An antibody Fv against a CcdB family protein from Alteromonadaceae

The surface covered by the binder lay across several strands and loops of the target, a CcdB family protein from Alteromonadaceae. It comprised a highly charged turn near the N-terminus, a largely nonpolar patch beside it, and a loop offering a lysine and exposed backbone. The structures described here were computed, and every statement about binding is a prediction drawn from them, not a measurement.

Target sequence: MNFTQFSLCEAYEQRLVILTNTLFNDVESILVAPIQIQAERILIKGLQIPLIINDTNCYVDLLDIATISKKNIKPVACSDLSEYRTAIKAGLDLLIDGF

Starting Fv: VH: QVQLQQSGAELVKPGASVKLSCKASGYIFTRRIMYWVKQRPGQGLEWIGEIQFNNDNTNFNEKFKSKATLTVDKSSSTAYMQLSSLTSEDSAVYYCTRGVTFDYWGQGTLVTVSA VL: DIQMTQSPASLSVSVGETVTITCRASENIDNGLAWYQQKQGKSPQLLVYAASYLDDGVPSRFSGSGSGTQYSLKINSLQSEDFGSYYCQHHEIGSYTFGGGTKLEIK

Predicted complex (target, then binder):
Amino acid sequence: MNFTQFSLCEAYEQRLVILTNTLFNDVESILVAPIQIQAERILIKGLQIPLIINDTNCYVDLLDIATISKKNIKPVACSDLSEYRTAIKAGLDLLIDGF
Amino acid sequence: QVQLQQSGAELVKPGASVKLSCKASGYIFTRRIMYWVKQRPGQGLEWIGEIQFNNDNTNFNEKFKSKATLTVDKSSSTAYMQLSSLTSEDSAVYYCTRGVTFDYWGQGTLVTVSA
Amino acid sequence: DIQMTQSPASLSVSVGETVTITCRASENIDNGLAWYQQKQGKSPQLLVYAASYLDDGVPSRFSGSGSGTQYSLKINSLQSEDFGSYYCQHHEIGSYTFGGGTKLEIK
């Protein structure tokens, strides 16, 4: 199955955003982060990236990134989250570099 | 292979509360989300809300925010829905369902509210 | 709130016929649409997710299509086990609005 970077999918009954660049469509393991409902949670700035889906406050949880086999993904909705690329990259830099 | 076992039928009086249960089997529980759906006799389906087991985060259909309370017991893999201030409009079959695409459904619990 | 308008409300058809059920969203839902089958006295069962993907074990005579605000479920060569109610649903975080349903009855 081909995948698209910054699209939504489901694996293991979780909503995930694909972080692996689509240029690497031949790899079997892809990097993902969960998308969770914010509810009343105060987000960790820079590491839990806020977003809105259907007027619902959500976040990309970069503290819970993982690799999964691309064979296990299901498309959920045709949502393009590429507008969050800069915030997501900054969060990954923060995790790796501290800034 | 996933099974959702719901509690039995309820006959209750107006103004009372009822607590329905939904027990999941077969999987590690942690990040899963349980969804709840209402179906009145001869009518369609309405989403009530959802709860994530690992952090107890909830999200509700605005219509049900003051009607329903969702909780989980991680040790028994059981989700609960409490319905408060019951009226005849709350008489329905209530389903729990799992999976981002509502893949797995419980058998339903009939709640009948009568004077 | 996104509204889902499903048509027809009921159909009487014979085994072997081809059936199309339609669903219109009040705004663009970007293929965030599911279809469910509910046989009398049973729980709903997922048929189609993300507008056009069949759930595992669903017969290939079922197909979903559409985009934007207009979606359809097609059943080719109807079988006797296909009679029951069908629901479309806008299926995304924060919005799980069902259509009004279509009752499919034997003619």

Residues are numbered sequentially along each chain, not by an antibody scheme. Binder residues are marked heavy or light, and all others belong to the target. In the starting model, the heavy chain faced target E10, E13, Q14 and R15 and reached I37 and D64. Light CDR-L3 lay against target I53, N54, T56 and C58, while both chains met the loop beginning at target K74. Each mutant was built on the running best and compared with it.

1. The mutant combining heavy T101→S and light Y49→W was predicted to bind more weakly. Heavy T101, in CDR-H3, had donated or accepted a hydrogen bond at target K74, whereas serine only grazed E10 and K74. Tryptophan at framework position light 49 lay against target K74 and P75 as tyrosine had, but light Y53 lost P75 and light D30 lost its backbone hydrogen bond to C78. The larger ring may have disturbed the fit along this loop, although the edits could not be separated. Neither was kept.

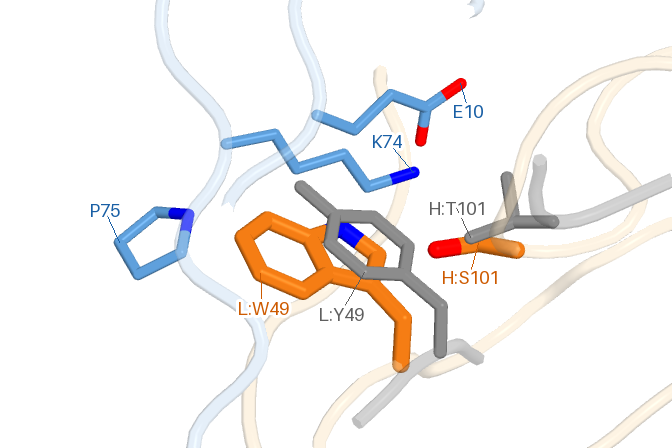
Light Y49→W and heavy T101→S beside target E10, K74 and P75, with old side chains gray, new ones orange and target residues blue. Throughout, dashed lines are the polar contacts of just the one model drawn; the discussion ignores those that don't recur across predictions.

2. Heavy T101→L with light E92→D was predicted to boost binding. Leucine replaced the hydrogen bond to target K74 with nonpolar contact, which the long hydrocarbon stem of a lysine can accommodate. In CDR-L3, the shorter aspartate kept the hydrogen bond to target N54 but gave up those contacts that glutamate had made with I53, A77 and S79. Heavy N59 also left target I37. Better packing by leucine is a plausible explanation, but neither edit was tested alone. The pair became the running best.

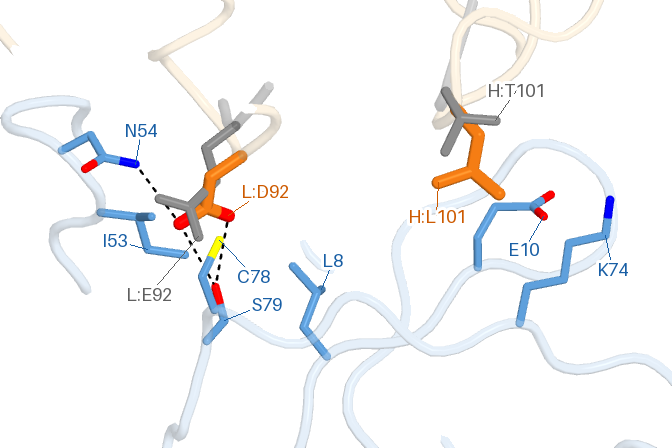
Light E92→D and heavy T101→L with target residues including E10, I53, N54, K74 and S79.

3. Heavy R98→K, at the base of CDR-H3, left predicted binding about the same. Lysine preserved the salt bridge to target E13 and also rested against that residue, while heavy F29 gained contact with Y12. Either positive side chain therefore seemed adequate here. Arginine was retained.

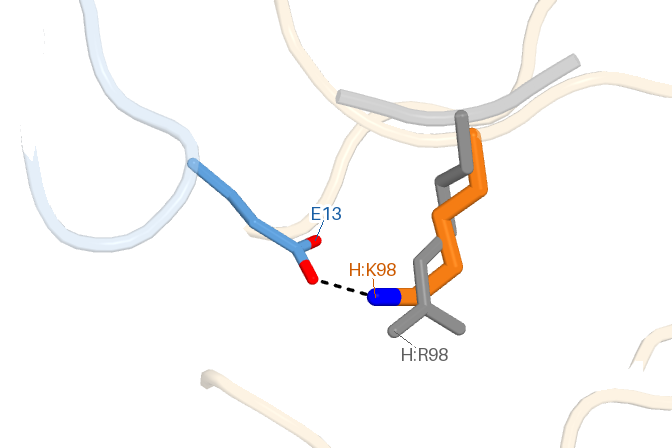
Heavy R98→K beside target E13.

4. Heavy V100→P was expected to hurt binding. Valine in CDR-H3 had nestled against target E10, E13, Q14 and R15. Proline kept the others but lost Q14, and the salt bridge from light D55 to target K74 disappeared. Proline restricts the backbone and has no amide hydrogen to donate, either of which could have been costly in a loop pressed so close to the target. Valine stayed.

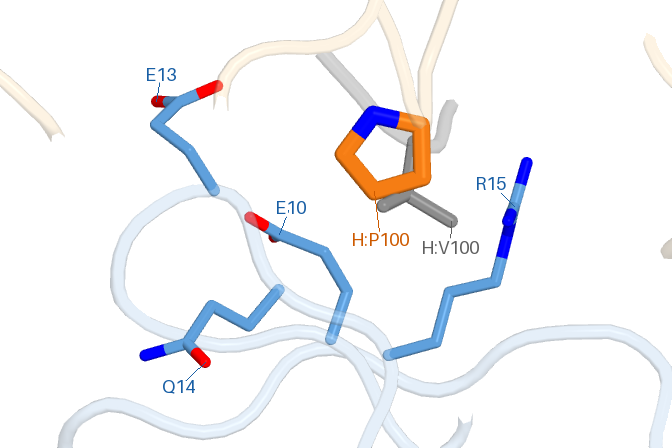
Heavy V100→P among target E10, E13, Q14 and R15.

5. With heavy Y35→I and heavy L101→I, the Fv was predicted to bind more weakly. Tyrosine in CDR-H1 had formed a hydrogen bond with target R15, whereas isoleucine, shorter and without a hydroxyl, made no lasting contact. Heavy I101 still met target K74 and added E10. Elsewhere, heavy E50 gained contact with I37 and light D55 lost its salt bridge to K74. Removing a partner of R15 was a likely cost, though the branching of heavy I101 may also have mattered. Both edits were dropped.

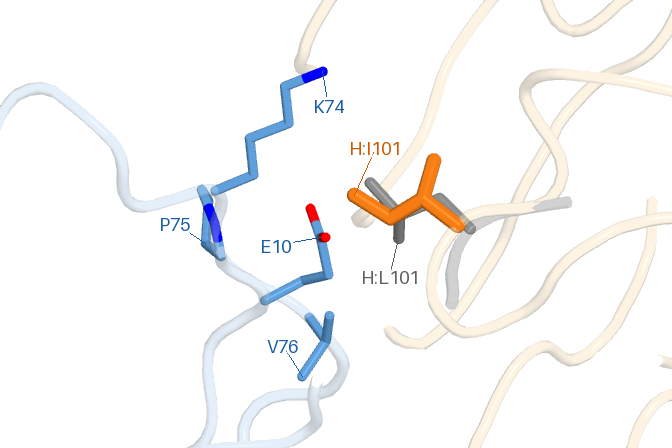
Heavy L101→I near target E10, K74, P75 and V76.

6. Heavy D103→E together with light D30→N was expected to help binding. Aspartate in CDR-H3 had only brushed target K74, and the longer glutamate sat near the like charge of E10. In CDR-L1, asparagine kept both the contact and the backbone-to-backbone hydrogen bond that aspartate had made with target C78. The salt bridge from light D55 to K74 was lost. These contacts did not explain the gain, and it could not be assigned to either edit. Both were carried forward in the new running best.

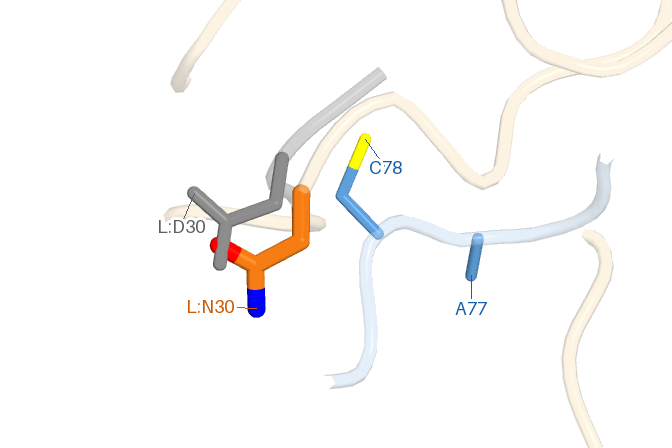
Light D30→N beside target A77 and C78.

7. The combination of heavy N55→G and heavy R98→E was predicted to diminish binding sharply. Asparagine in CDR-H2 had been only marginally in touch with target R41, and glycine had no stable contact. At heavy 98, the salt bridge to target E13 gave way to two neighbouring negative charges, and heavy V100 lost E13 as well. Since lysine had been tolerated there, charge reversal was the more probable cause, although a more flexible CDR-H2 could have contributed. The mutant was set aside.

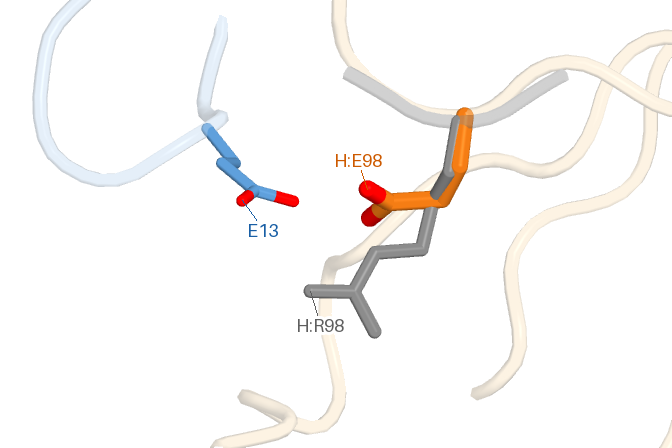
Heavy R98→E facing target E13.

8. Predicted binding was essentially unchanged by heavy R31→K. Lysine in CDR-H1 maintained the salt bridge to target D64 but no longer lay against Q14. This suggested that the contact with Q14 added little as long as the charge pair remained. The running best kept its arginine.

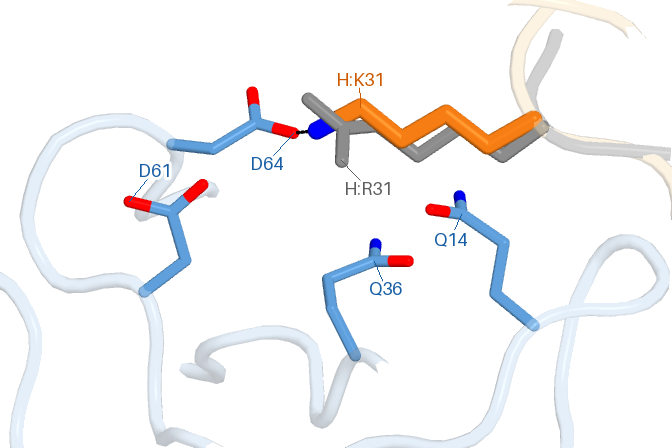
Heavy R31→K near target Q14, Q36, D61 and D64.

9. The light H91→V mutant was predicted to bind more tightly. Neither side chain in this CDR-L3 position engaged the target closely: histidine skimmed R15 and A77, and valine skimmed V76 and A77. The larger differences lay elsewhere. Heavy E50 gained a salt bridge to target R15, heavy R98 settled against E13, and heavy V100 gained a backbone hydrogen bond to E10, although heavy V100 lost contact with E13 and light A50 with V76. The smaller side chain may have let the heavy chain seat better around R15. This mutant became the running best.

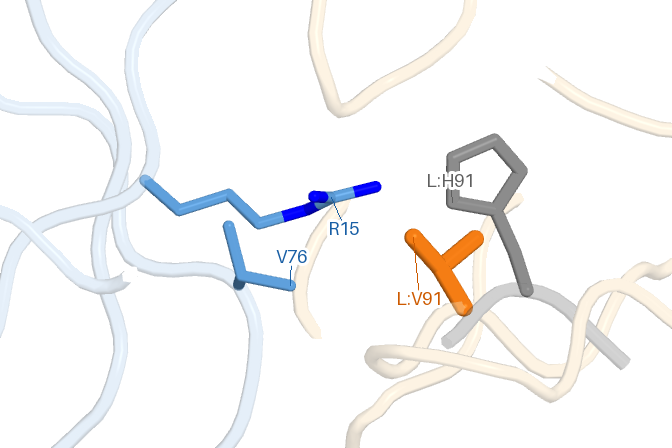
Light H91→V near target R15 and V76.

10. Light D55→E, in CDR-L2, made no appreciable difference to predicted binding. Both acids formed a salt bridge with target K74, whose flexible side chain could presumably adjust to the extra methylene. Aspartate was kept.

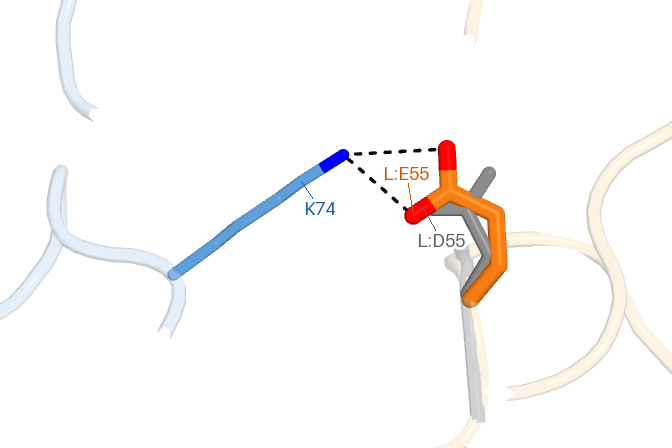
Light D55→E beside target K74.

11. Heavy R32→W with heavy Y35→R, both in CDR-H1, was expected to hurt binding severely. Tryptophan still rested on target E13 but could not reproduce the arginine's salt bridge. Heavy R35 made no persistent contact, so the hydrogen bond to target R15 was lost. Heavy E50 also lost its salt bridge to R15, and heavy V100 lost V76 and its hydrogen bond to E10, while regaining E13; light A50 regained V76. A new positive charge may have disrupted the surroundings of R15, but the loss at E13 could equally have mattered. Neither edit was adopted.

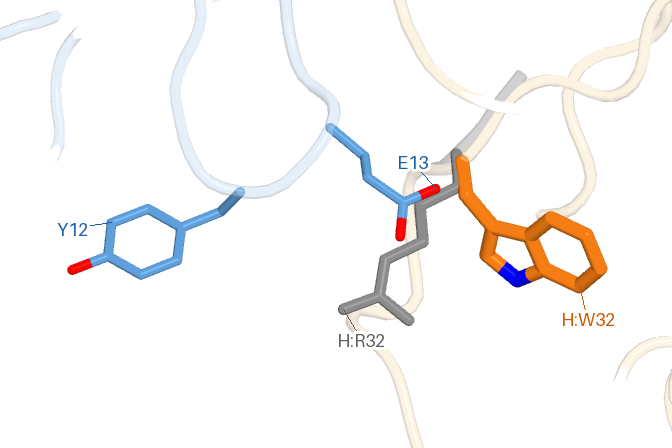
Heavy R32→W beside target Y12 and E13.

12. Heavy R31→K, now made in the background containing light V91, was again predicted to be neutral. Here arginine had formed salt bridges with both target D61 and D64 and lain against Q14. Lysine retained Q14 and the bridge to D64 but not the one to D61, which thus appeared dispensable. Arginine remained in place.

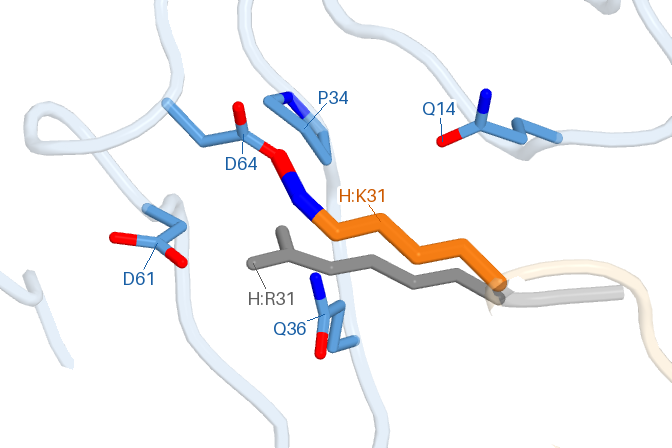
Heavy R31→K with target Q14, P34, Q36, D61 and D64.

13. Light G32→L with light I93→D was predicted to bind far more weakly. The complex could not be modelled with confidence, so the new contacts were unknown. Light I93, in CDR-L3, had sat among target L8, R15, I35, I53, T56 and C58, with its backbone hydrogen-bonded to N54. Burying a carboxylate in such a largely nonpolar site would probably be costly. Light G32, in CDR-L1, had lain at the edge of target V76 and A77, where leucine might not have fitted. Either edit could have been responsible, and both were discarded.

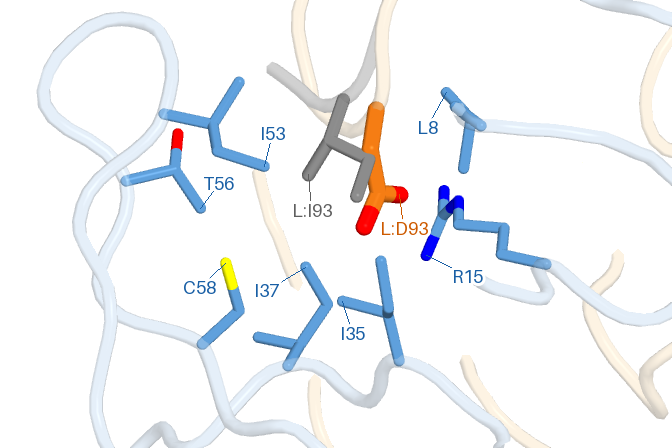
Light I93→D, laid onto the earlier design's pose, with target L8, R15, I35, I37, I53, T56 and C58.

14. Heavy Q52→N left predicted binding roughly where it had been. Glutamine in CDR-H2 had formed a hydrogen bond with target Q36, which the shorter asparagine scarcely reached. Heavy R32 also lost its salt bridge to E13. Neither interaction seemed essential in this background, perhaps because heavy R98 still paired with E13 and water could satisfy Q36. Glutamine was retained.

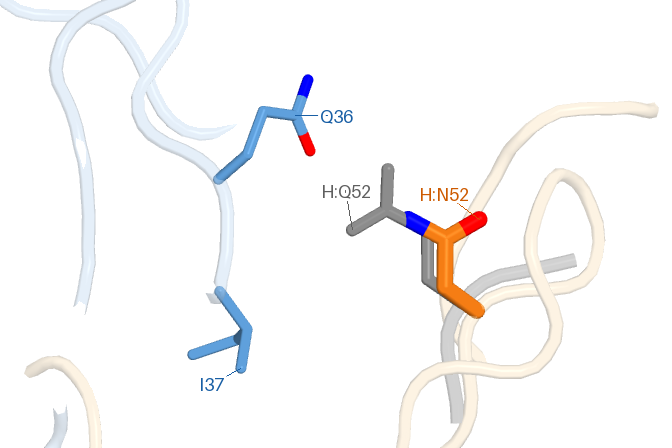
Heavy Q52→N near target Q36 and I37.

15. Heavy E103→L was predicted to diminish binding. In the running best, glutamate had formed a salt bridge with target K74 while lying close to E10. Leucine removed both the attraction and the repulsion, and rested on E10. Heavy I33 gained contact with R15 and heavy L101 a backbone hydrogen bond to E10, but heavy V100 lost Q14 and V76, and light I93 lost T56. The pairing with K74 apparently outweighed the nearby like charge, though the wider shifts may have contributed. Glutamate stayed.

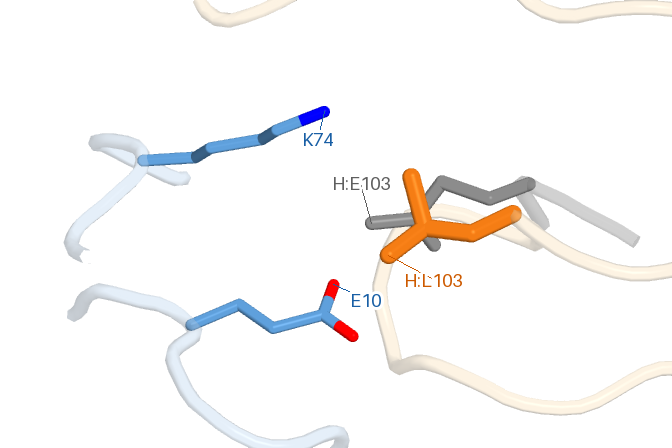
Heavy E103→L with target E10 and K74.

16. Heavy F29→S with heavy T58→S had no clear effect on predicted binding. Neither phenylalanine nor serine at heavy 29, in CDR-H1, held any consistent contact with the target. At heavy 58, in CDR-H2, threonine and serine alike only grazed target I37. Both positions seemed peripheral to the interface, and the running best was unchanged.

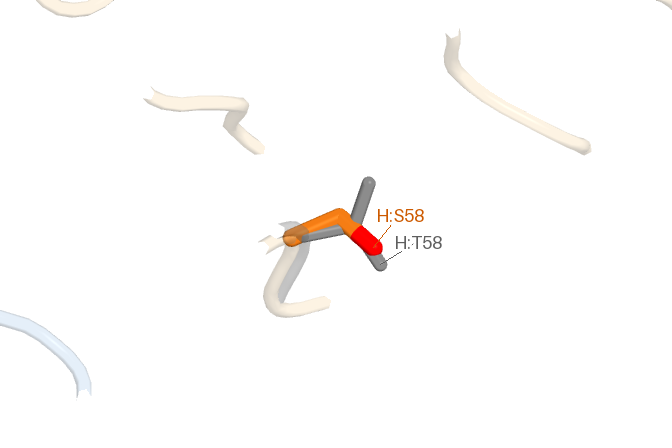
Heavy T58→S, with no target residue close enough to be drawn.

The best design overall was mutant 9, which carried heavy T101→L and D103→E and light D30→N, H91→V and E92→D. It was predicted to bind far more tightly than the starting Fv, and its interface was modelled with confidence.

Final Fv: VH: QVQLQQSGAELVKPGASVKLSCKASGYIFTRRIMYWVKQRPGQGLEWIGEIQFNNDNTNFNEKFKSKATLTVDKSSSTAYMQLSSLTSEDSAVYYCTRGVLFEYWGQGTLVTVSA VL: DIQMTQSPASLSVSVGETVTITCRASENINNGLAWYQQKQGKSPQLLVYAASYLDDGVPSRFSGSGSGTQYSLKINSLQSEDFGSYYCQHVDIGSYTFGGGTKLEIK

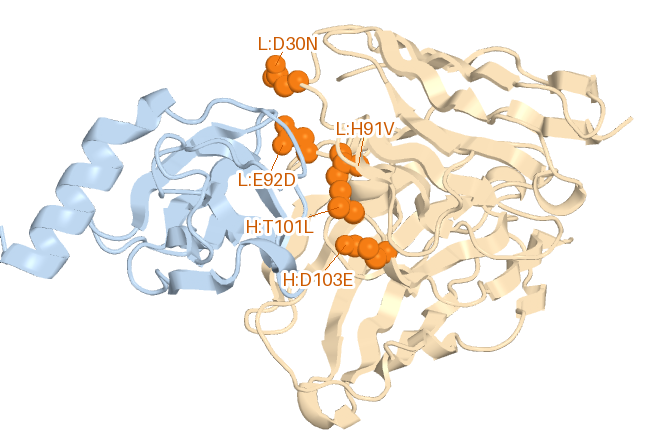
The whole final complex, with the target pale blue, the binder pale orange and side chains that differ from the start as orange spheres.

Taken together, the predictions favored complementary charges around snug nonpolar contacts. Target E13 was best met by a positive side chain at heavy 98, supported by heavy R32, and D64 by one at heavy 31; lysine served as well as arginine at heavy 31 and 98. Target R15 was held by the hydroxyls of heavy Y35 and light Y96 and the carboxylate of heavy E50. Target K74 suited acids at heavy 103 and light 55, with heavy L101 and light Y49 alongside. Valine was preferred to proline at heavy 100 and to histidine at light 91. Light I93 filled the nonpolar patch, while light D92 and the backbone of light N30 bonded to target N54 and C78, respectively.

The predictions argued directly against proline at heavy 100 and against exchanging the acid at heavy 103 for leucine. On the less certain evidence of paired edits, they also disfavored an acid facing target E13, loss of heavy Y35, a charge at light 93, and added bulk at light 32 or light 49.